# Editing a minibinder against a response regulatory domain

The target is a response regulatory domain-containing protein, or possibly one domain of it: MIPIQILLVEDNEGDVVLTLEAFESIRLVNTVQVVNDGEEAIHYLNKQGRFANVTEPDMILLDINLPKIDGKEVLAYIKNHERFKVIPVVILTSSASEKDINDTYAEHANCYITKPVDFNKFITVIKSIESFWINIVQLPVKSN

The starting design is an 80-residue minibinder: NKKFSKEELRRKLKELDEEIEKFEESIKKNDAEKVEENYEKAKKILADIIKYPSDEKIRDEVEALYIAVSVQFTRFLKSQ

A model of the two together, with the target as the first chain:
């Protein structure tokens, strides 16, 4: 089974730890790569510099409040990119203002999770990925 | 852009279930054109439901399904 490749874009060390602990709790094999700002996220996606040999993510967890490049700018970059736009993006934020929520959905974010209080919603997302993936992988049809 | 009535939501959820089944079958057959077609149909239904939620629990589950379907599509494309 190929691990689910996850890119976490988050500058807050405590939030990184909480997120990684949630992924440790699931049965589905996963790999989480962490970058700490929007510029690194863009370099990662383009396999630039130290990211030359990374695996393209299956999912992106994106903190909207990032240093250097704003998280909303990173989201817009991803969703306007011909190749990256298919990658699902989950927005993580400490703020749930109506403007921020509307702005992220206008840029086609797949999901919006308010840190740190909405742990149940985060677990629901992770469990849905696990459940859906198990159903497909267990099929007798050629998997190679 | 109106809120869904309960009957409209039930119909959308049934349509979603049918499109997800087709999406899964097209992946099993490795039929890339059908995978994309069924993904786009499922995605549109998911986006409609998320935009106009009637129940927070249903919204959370539909959002989670939206992510799950999108992960599978991304992985399918990478396998091609």
């Amino acid at each position: 089974m190929i691990p689910i490749q996850i890119l976490l874009v988050e500058d807050n060390e405590g939030d990184v730890v909480l997120t990684l602990e949630a992924f440790e709790s699931i049965r589905l094999v996963n790999t989480v790569q962490v970058v700490n700002d929007g510029e690194e996220a863009i370099h990662y996606l383009n396999k630039q510099g130290r990211f030359a040999n990374v695996t393209e993510p299956d999912m992106i967890l994106l903190d909207i409040n990032l240093p250097k490049i704003d998280g909303k700018e990173v989201l817009a970059y991803i969703k306007n990119h011909e190749r990256f736009k298919v990658i699902p993006v989950v927005i993580l934020t400490s703020s749930a203002s109506e403007k921020d929520i509307n702005d992220t959905y206008a840029e086609h974010a797949n999901c919006y999770i308010t840190k740190p209080v909405d742990f149940n919603k985060f677990i629901t997302v992770i469990k849905s990925i696990e459940s859906f993936w198990i159903n497909i992988v267990q099929l007798p049809v050629k998997s190679n | 852009n109106k809120k869904f009535s309960k009957e409209e939501l039930r119909r959308k959820l049934k349509e979603l279930d049918e499109e997800i089944e087709k999406f899964e079958e097209s992946i099993k057959k490795n039929d890339a054109e059908k995978v994309e077609e069924n993904y786009e149909k499922a995605k549109k239904i998911l986006a409609d439901i998320i935009k106009y939620p009637s129940d927070e629990k249903i919204r959370d589950e539909v959002e989670a399904l939206y992510i799950a379907v999108s992960v599978q599509f991304t992985r399918f494309l990478k396998s091609q």

The site combines a hydrophobic surface, including target M59, V90, V125, I129 and F132, with charged residues such as target D58 and K121. Binder helix 3 makes most of the starting contacts. Every structure and binding outcome here comes from computation, not measurement. Each trial edits the incumbent, the best design so far, and edited positions always belong to the binder.

1. With E to D at position 24 and I to Q at position 67, is the predicted binding stronger or weaker than the incumbent's? Far weaker. Binder E24, in helix 1, lies against target F132, while I67, in helix 3, sits among target V90, C111, V125 and I129. The variant cannot be placed reliably. A polar amide probably suits that greasy pocket poorly, though either edit could contribute.

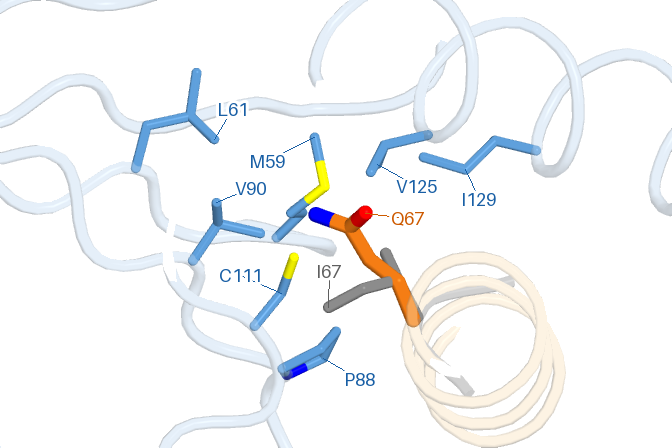
I to Q at position 67, overlaid on the incumbent's pose, with the old side chain gray, the new one orange, and target residues including V90 and C111 blue. Throughout, dashed lines are the polar contacts of just the one model drawn; a bond that most other predictions lack is treated as absent in the text.

2. Do A to K at position 64 and A to G at position 68 do anything to predicted binding? Yes, they weaken it greatly. Binder A64 meets target T124 and V125, and binder A68 meets target S128, I129 and F132. No dependable complex emerges afterward. Lysine may be too long and charged here, while glycine removes a contacting methyl and may loosen helix 3.

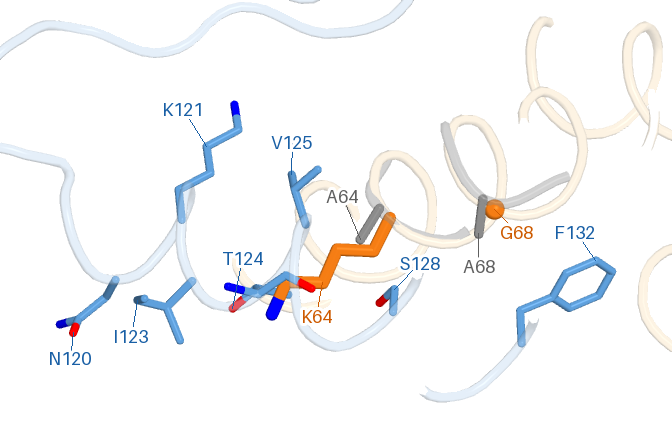
A to K at position 64 and A to G at position 68, overlaid near target V125 and F132.

3. How is the computed favourability of binding affected by I to Y at position 67 and V to D at position 69? It drops sharply. Binder I67 occupies the pocket around target V90, and binder V69 rests against target F132. The variant's position is uncertain, but a bulky ring in the pocket and a charge against phenylalanine are both plausible costs.

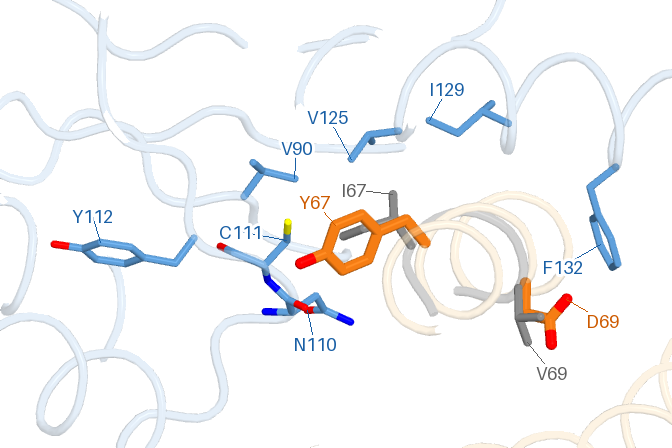
I to Y at position 67 and V to D at position 69, overlaid near target V90 and F132.

4. Good or bad for predicted binding: I to V at position 20 and K to L at position 28? Neither. In helix 1, V20 firms up a marginal contact with target F132, and L28 reaches target I136 where lysine had no lasting partner. These extra hydrophobic contacts bring no clear gain, so the starting design remains the incumbent.

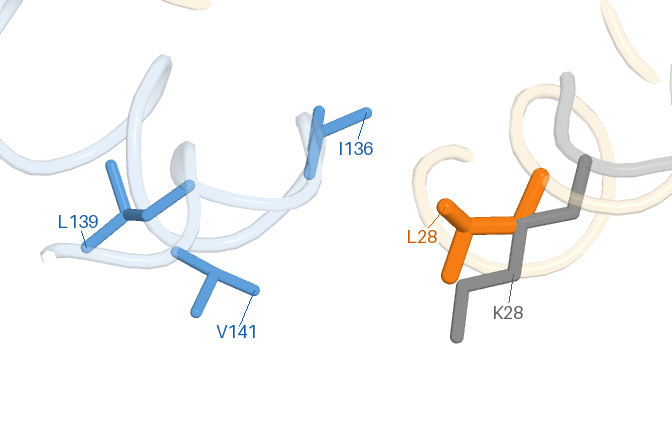
K to L at position 28, with target I136, L139 and V141.

5. Do D to F at position 60 and T to V at position 74 make a stronger or weaker predicted binder? A stronger one. Position 60, in helix 3, gives up a salt bridge to target K121 and lays a ring against target K121 and V125. Farther along, position 74 trades a hydrogen bond to target V86's backbone for nonpolar contact with that residue. Binder E63 also loses its hydrogen bond to target Y105. Burying hydrophobic surface may outweigh these exposed polar links, though neither edit is tested alone. Both carry forward in the new incumbent.

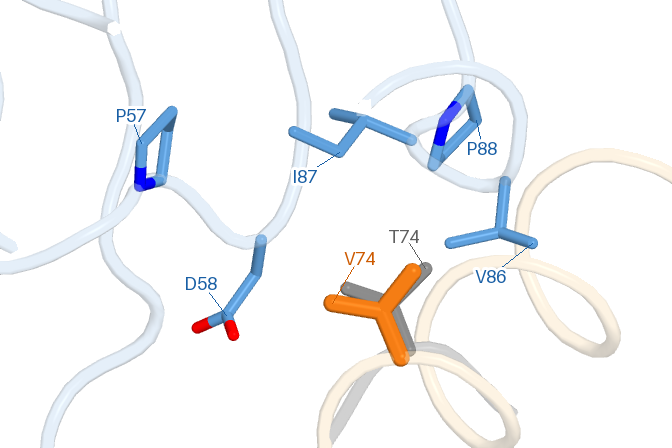
T to V at position 74, with target V86, I87 and P88.

6. Do E to W at position 56 and Y to L at position 66 change predicted binding at all? Not really. Binder E56's salt bridge with target K121 becomes a tryptophan contact with the same lysine, and position 66 moves from target N110 to A109. Both helix 3 positions seem to exchange one modest interaction for another.

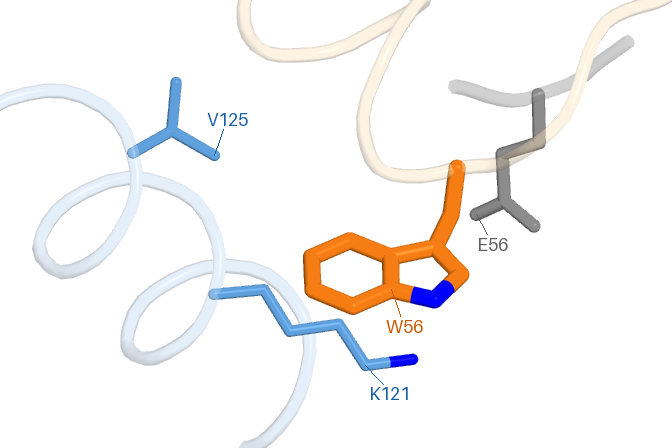
E to W at position 56, with target K121 and V125.

7. What happens to the computed favourability of binding with E to Y at position 24 and Q to I at position 72? It stays about level. Position 24 still only grazes the target, while position 72, in helix 3, switches from target I136 to F132. The binder shifts, gaining polar links through its E63 but losing V71's contact with target M59, changes that may cancel.

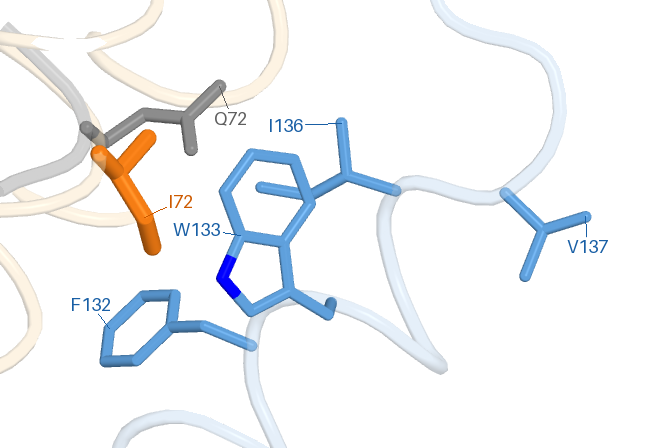
Q to I at position 72, with target F132, W133 and I136.

8. Good or bad for modelled binding: E to P at position 56 and Q to L at position 72? Neither good nor bad. Proline forfeits the salt bridge to target K121, suggesting that link is dispensable. Binder L72 meets target F132 and W133 instead of I136, a reasonable match for leucine that yields no net advantage in this pair.

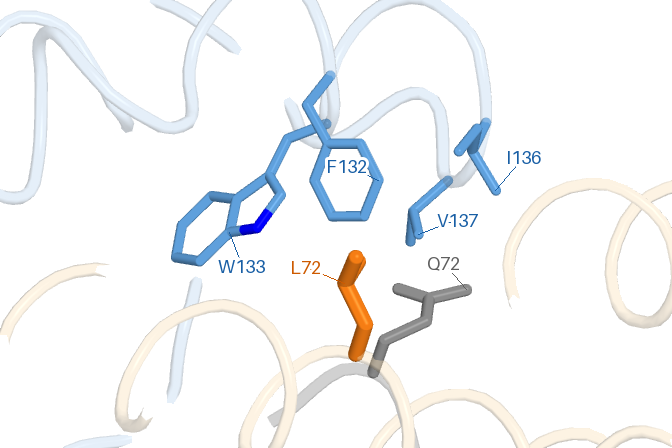
Q to L at position 72, with target F132, W133 and I136.

9. Is the variant with Q to L at position 72 and R to M at position 75 expected to bind more strongly or more weakly? Much more weakly. Binder R75 forms a salt bridge with target D58 and hydrogen bonds to the backbone of target I2 and P3. Methionine loses these, lying against target I4, D58 and W133, while binder L72 moves to target I129 and F132. The binder shifts, and its A68, V71 and L77 lose contacts. Since L72 was tolerated in trial 8, the cost may come from losing arginine's links in this particular combination.

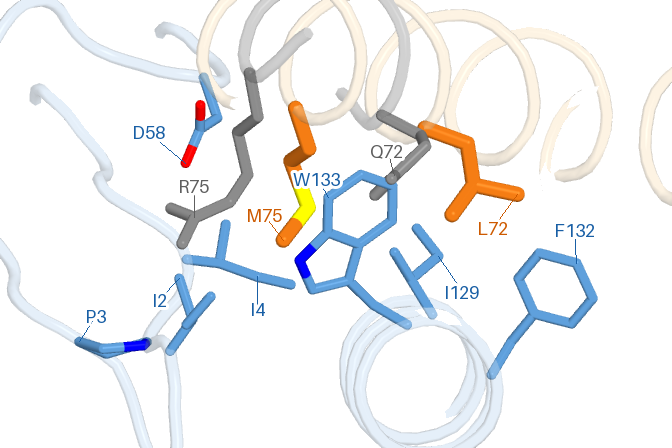
R to M at position 75 and Q to L at position 72, with target D58, F132 and W133.

10. Do E to H at position 24 and R to S at position 59 have any effect on predicted binding? No appreciable one. Histidine settles more closely against target F132 and I136, and serine drops a faint contact with target N102. The binder shifts, gaining some helix 3 contacts and losing others. Both edited positions appear peripheral.

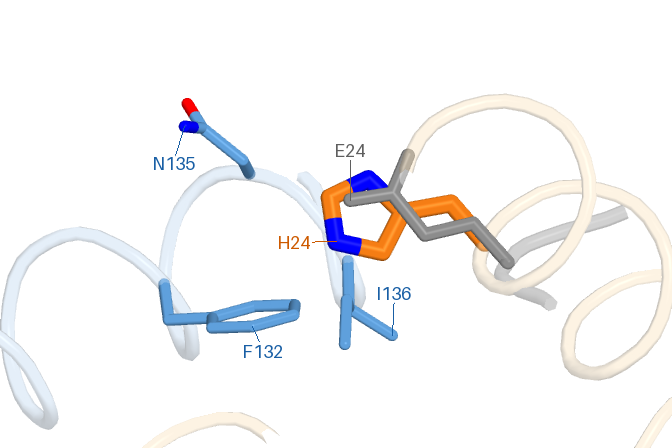
E to H at position 24, with target F132, N135 and I136.

11. How does the modelled favourability of binding respond to I to Y at position 67 and Q to M at position 72? It falls steeply. Tyrosine keeps isoleucine's contacts with target M59, V90 and C111, adds neighbours, and hydrogen-bonds to the backbone of target N110 and C111. Position 72 leaves target I136 for F132 and W133. These richer contacts do not explain the loss. Tyrosine's bulk may force the accompanying shift in pose, which would also fit trial 3.

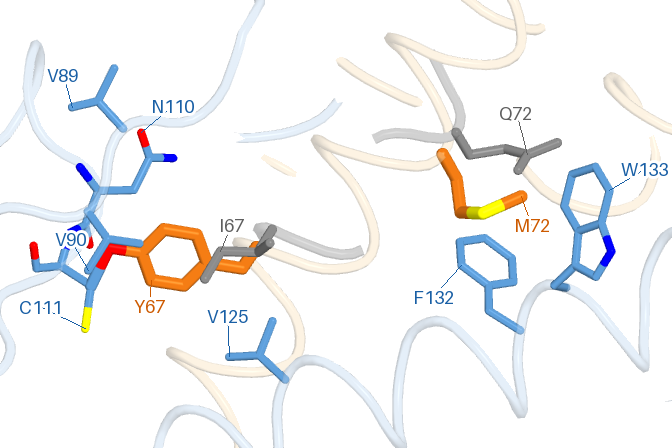
I to Y at position 67 and Q to M at position 72, with target N110, C111 and W133.

12. Good or bad for predicted binding: I to V at position 50 and E to D at position 63? Neither. Binder V50, in helix 2, gains contact with target Y105. Where glutamate only brushed target C111, aspartate meets it more fully and hydrogen-bonds to target Y105. A bond near the surface competes with water, which may limit its value.

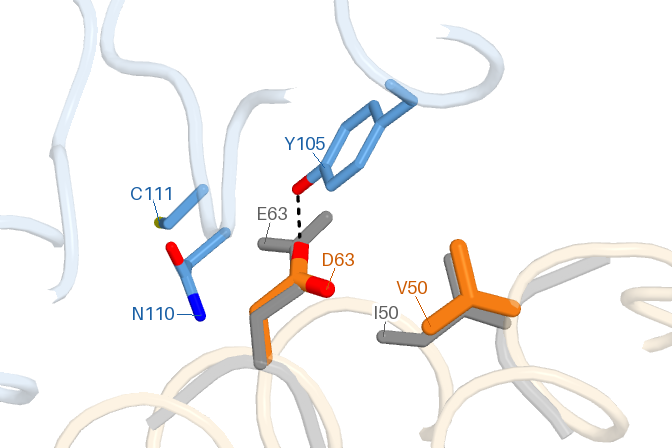
E to D at position 63 and I to V at position 50, with target Y105, N110 and C111.

13. With E to L at position 24 and Q to N at position 72, is the design a stronger or weaker binder? Neither; it is predicted to bind equivalently. Leucine turns a glancing contact with target I136 into a fuller one. Asparagine keeps glutamine's contact with that same residue, suggesting that amide length matters little here.

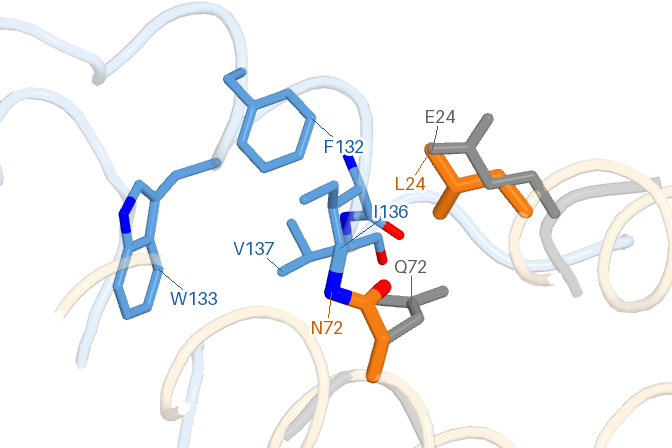
Q to N at position 72 and E to L at position 24, with target F132 and I136.

14. Do A to V at position 68 and K to Q at position 78 do anything to predicted binding? Yes, they weaken it. Valine extends alanine's contact with target F132 to I129 and W133. Binder K78, late in helix 3, has a salt bridge to target D58 and a hydrogen bond to target E56's backbone, whereas glutamine only skims that loop. The lost charge pairing is a likely cost, although valine may also crowd its neighbours.

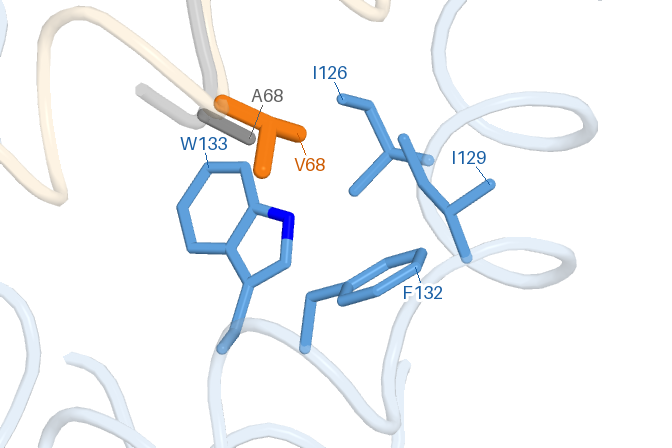
A to V at position 68, with target I129, F132 and W133.

15. How is the computed favourability of binding affected by Y to F at position 66 and K to L at position 78? It goes down a long way. No trustworthy arrangement is found for the variant. Binder Y66, beside target N110, loses only a hydroxyl, but leucine cannot reproduce lysine's polar links to target E56 and D58. Together with trial 14, this points toward a need for binder K78, without isolating it.

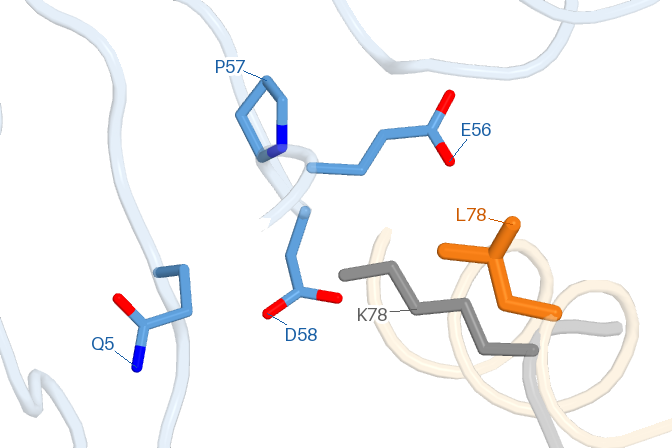
K to L at position 78, with target E56, P57 and D58.

16. Good or bad for modelled binding: A to L at position 64 and Y to R at position 66? Very bad. Binder A64 sits just within reach of target V125 and I129, and binder Y66 leans on target N110. The new contacts cannot be established. Leucine may overfill the gap, or arginine may bring a charge with no suitable partner.

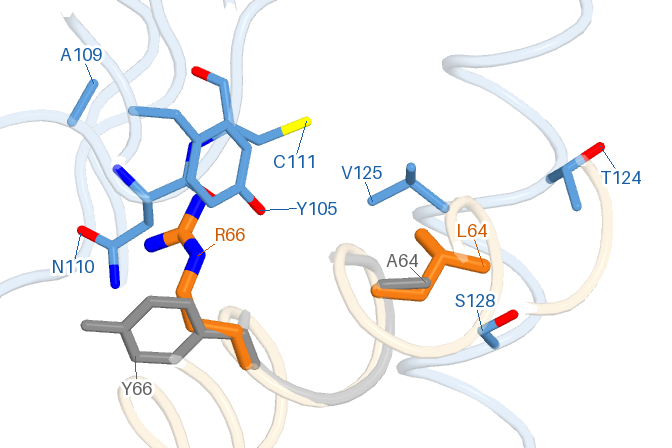
A to L at position 64 and Y to R at position 66, overlaid near target N110 and V125.

17. Do Y to F at position 66 and R to M at position 75 give a stronger or weaker predicted binder? Neither; it is about equal. Position 66 moves from target N110 to H108 and A109. Methionine replaces arginine's polar links with contacts to target I4, D58, W133 and L139. As the binder shifts, its R59 gains a salt bridge to target D103 and its I67 gains neighbours. These may compensate, so trial 9 cannot be blamed on methionine alone.

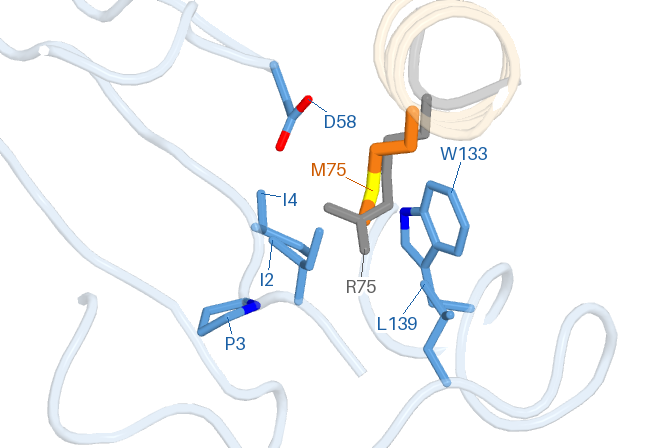
R to M at position 75, with target I4, D58, W133 and L139.

18. Do A to V at position 64 and F to Y at position 73 change predicted binding at all? Yes, they strengthen it. Valine nestles against target F122 and V125, where alanine hardly reached the surface. Either ring at position 73 only brushes target V86. The pose adjusts, bringing binder F60 to target F122 and binder I27 to target L139. Valine seems the likelier contributor, perhaps filling a space too tight for leucine or lysine, but it is not tested alone. Both edits enter the new incumbent.

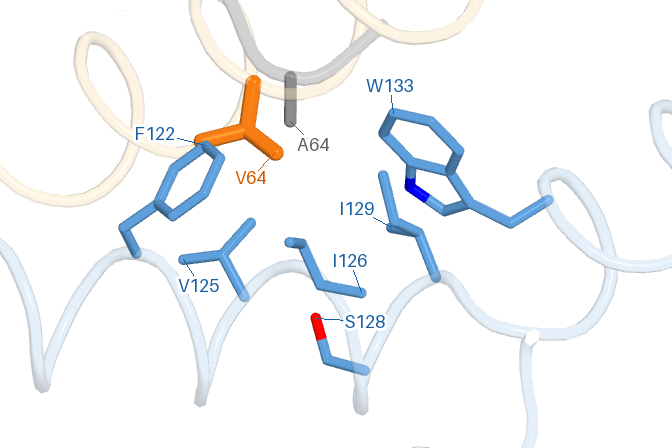
A to V at position 64, with target F122, V125 and I129.

19. What do E to L at position 24 and Q to H at position 72 do to the computed favourability of binding? They leave it essentially unchanged. Leucine keeps glutamate's contact with target F132. Histidine leaves target I136 and L139 to touch F132 and hydrogen-bond to its backbone, while binder I27 loses target L139. The exchange appears even, and the incumbent stays.

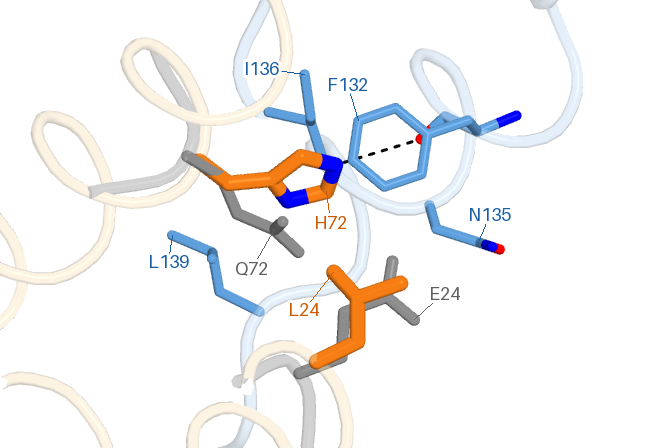
Q to H at position 72 and E to L at position 24, with target F132, I136 and L139.

The best design overall carries F60 and V74 from trial 5, plus V64 and Y73 from trial 18, and is predicted to bind more strongly than the start, with a confidently modelled interface: NKKFSKEELRRKLKELDEEIEKFEESIKKNDAEKVEENYEKAKKILADIIKYPSDEKIRFEVEVLYIAVSVQYVRFLKSQ

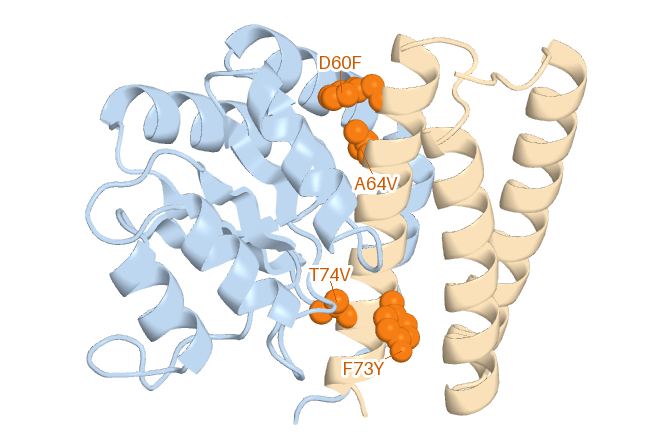
The whole final complex, with the target pale blue, the binder pale orange, and side chains that differ from the start as orange spheres.

The predictions favor a binder whose helix 3 presents a closely fitted hydrophobic face. That means phenylalanine at position 60 and a compact valine at 64 against target F122 and V125, isoleucine at 67 among target M59, V90 and C111, a small alanine at 68 beside target F132 and W133, and valine at 74 against target V86. They also favor positive charge near target D58, especially binder K78. Binder R75 makes polar links there too, although methionine is tolerated in one pairing. Binder positions 24, 56 and 72 accept varied side chains without clear gain.

The designs predicted to bind worse suggest avoiding long side chains at position 64, arginine at 66, polar or aromatic replacements at 67, glycine or extra bulk at 68, negative charge at 69, and loss of the charge at 78. Because every trial pairs two edits, these individual preferences remain inferences. Across them, a suitable size and chemistry appear to matter more than simply adding contacts.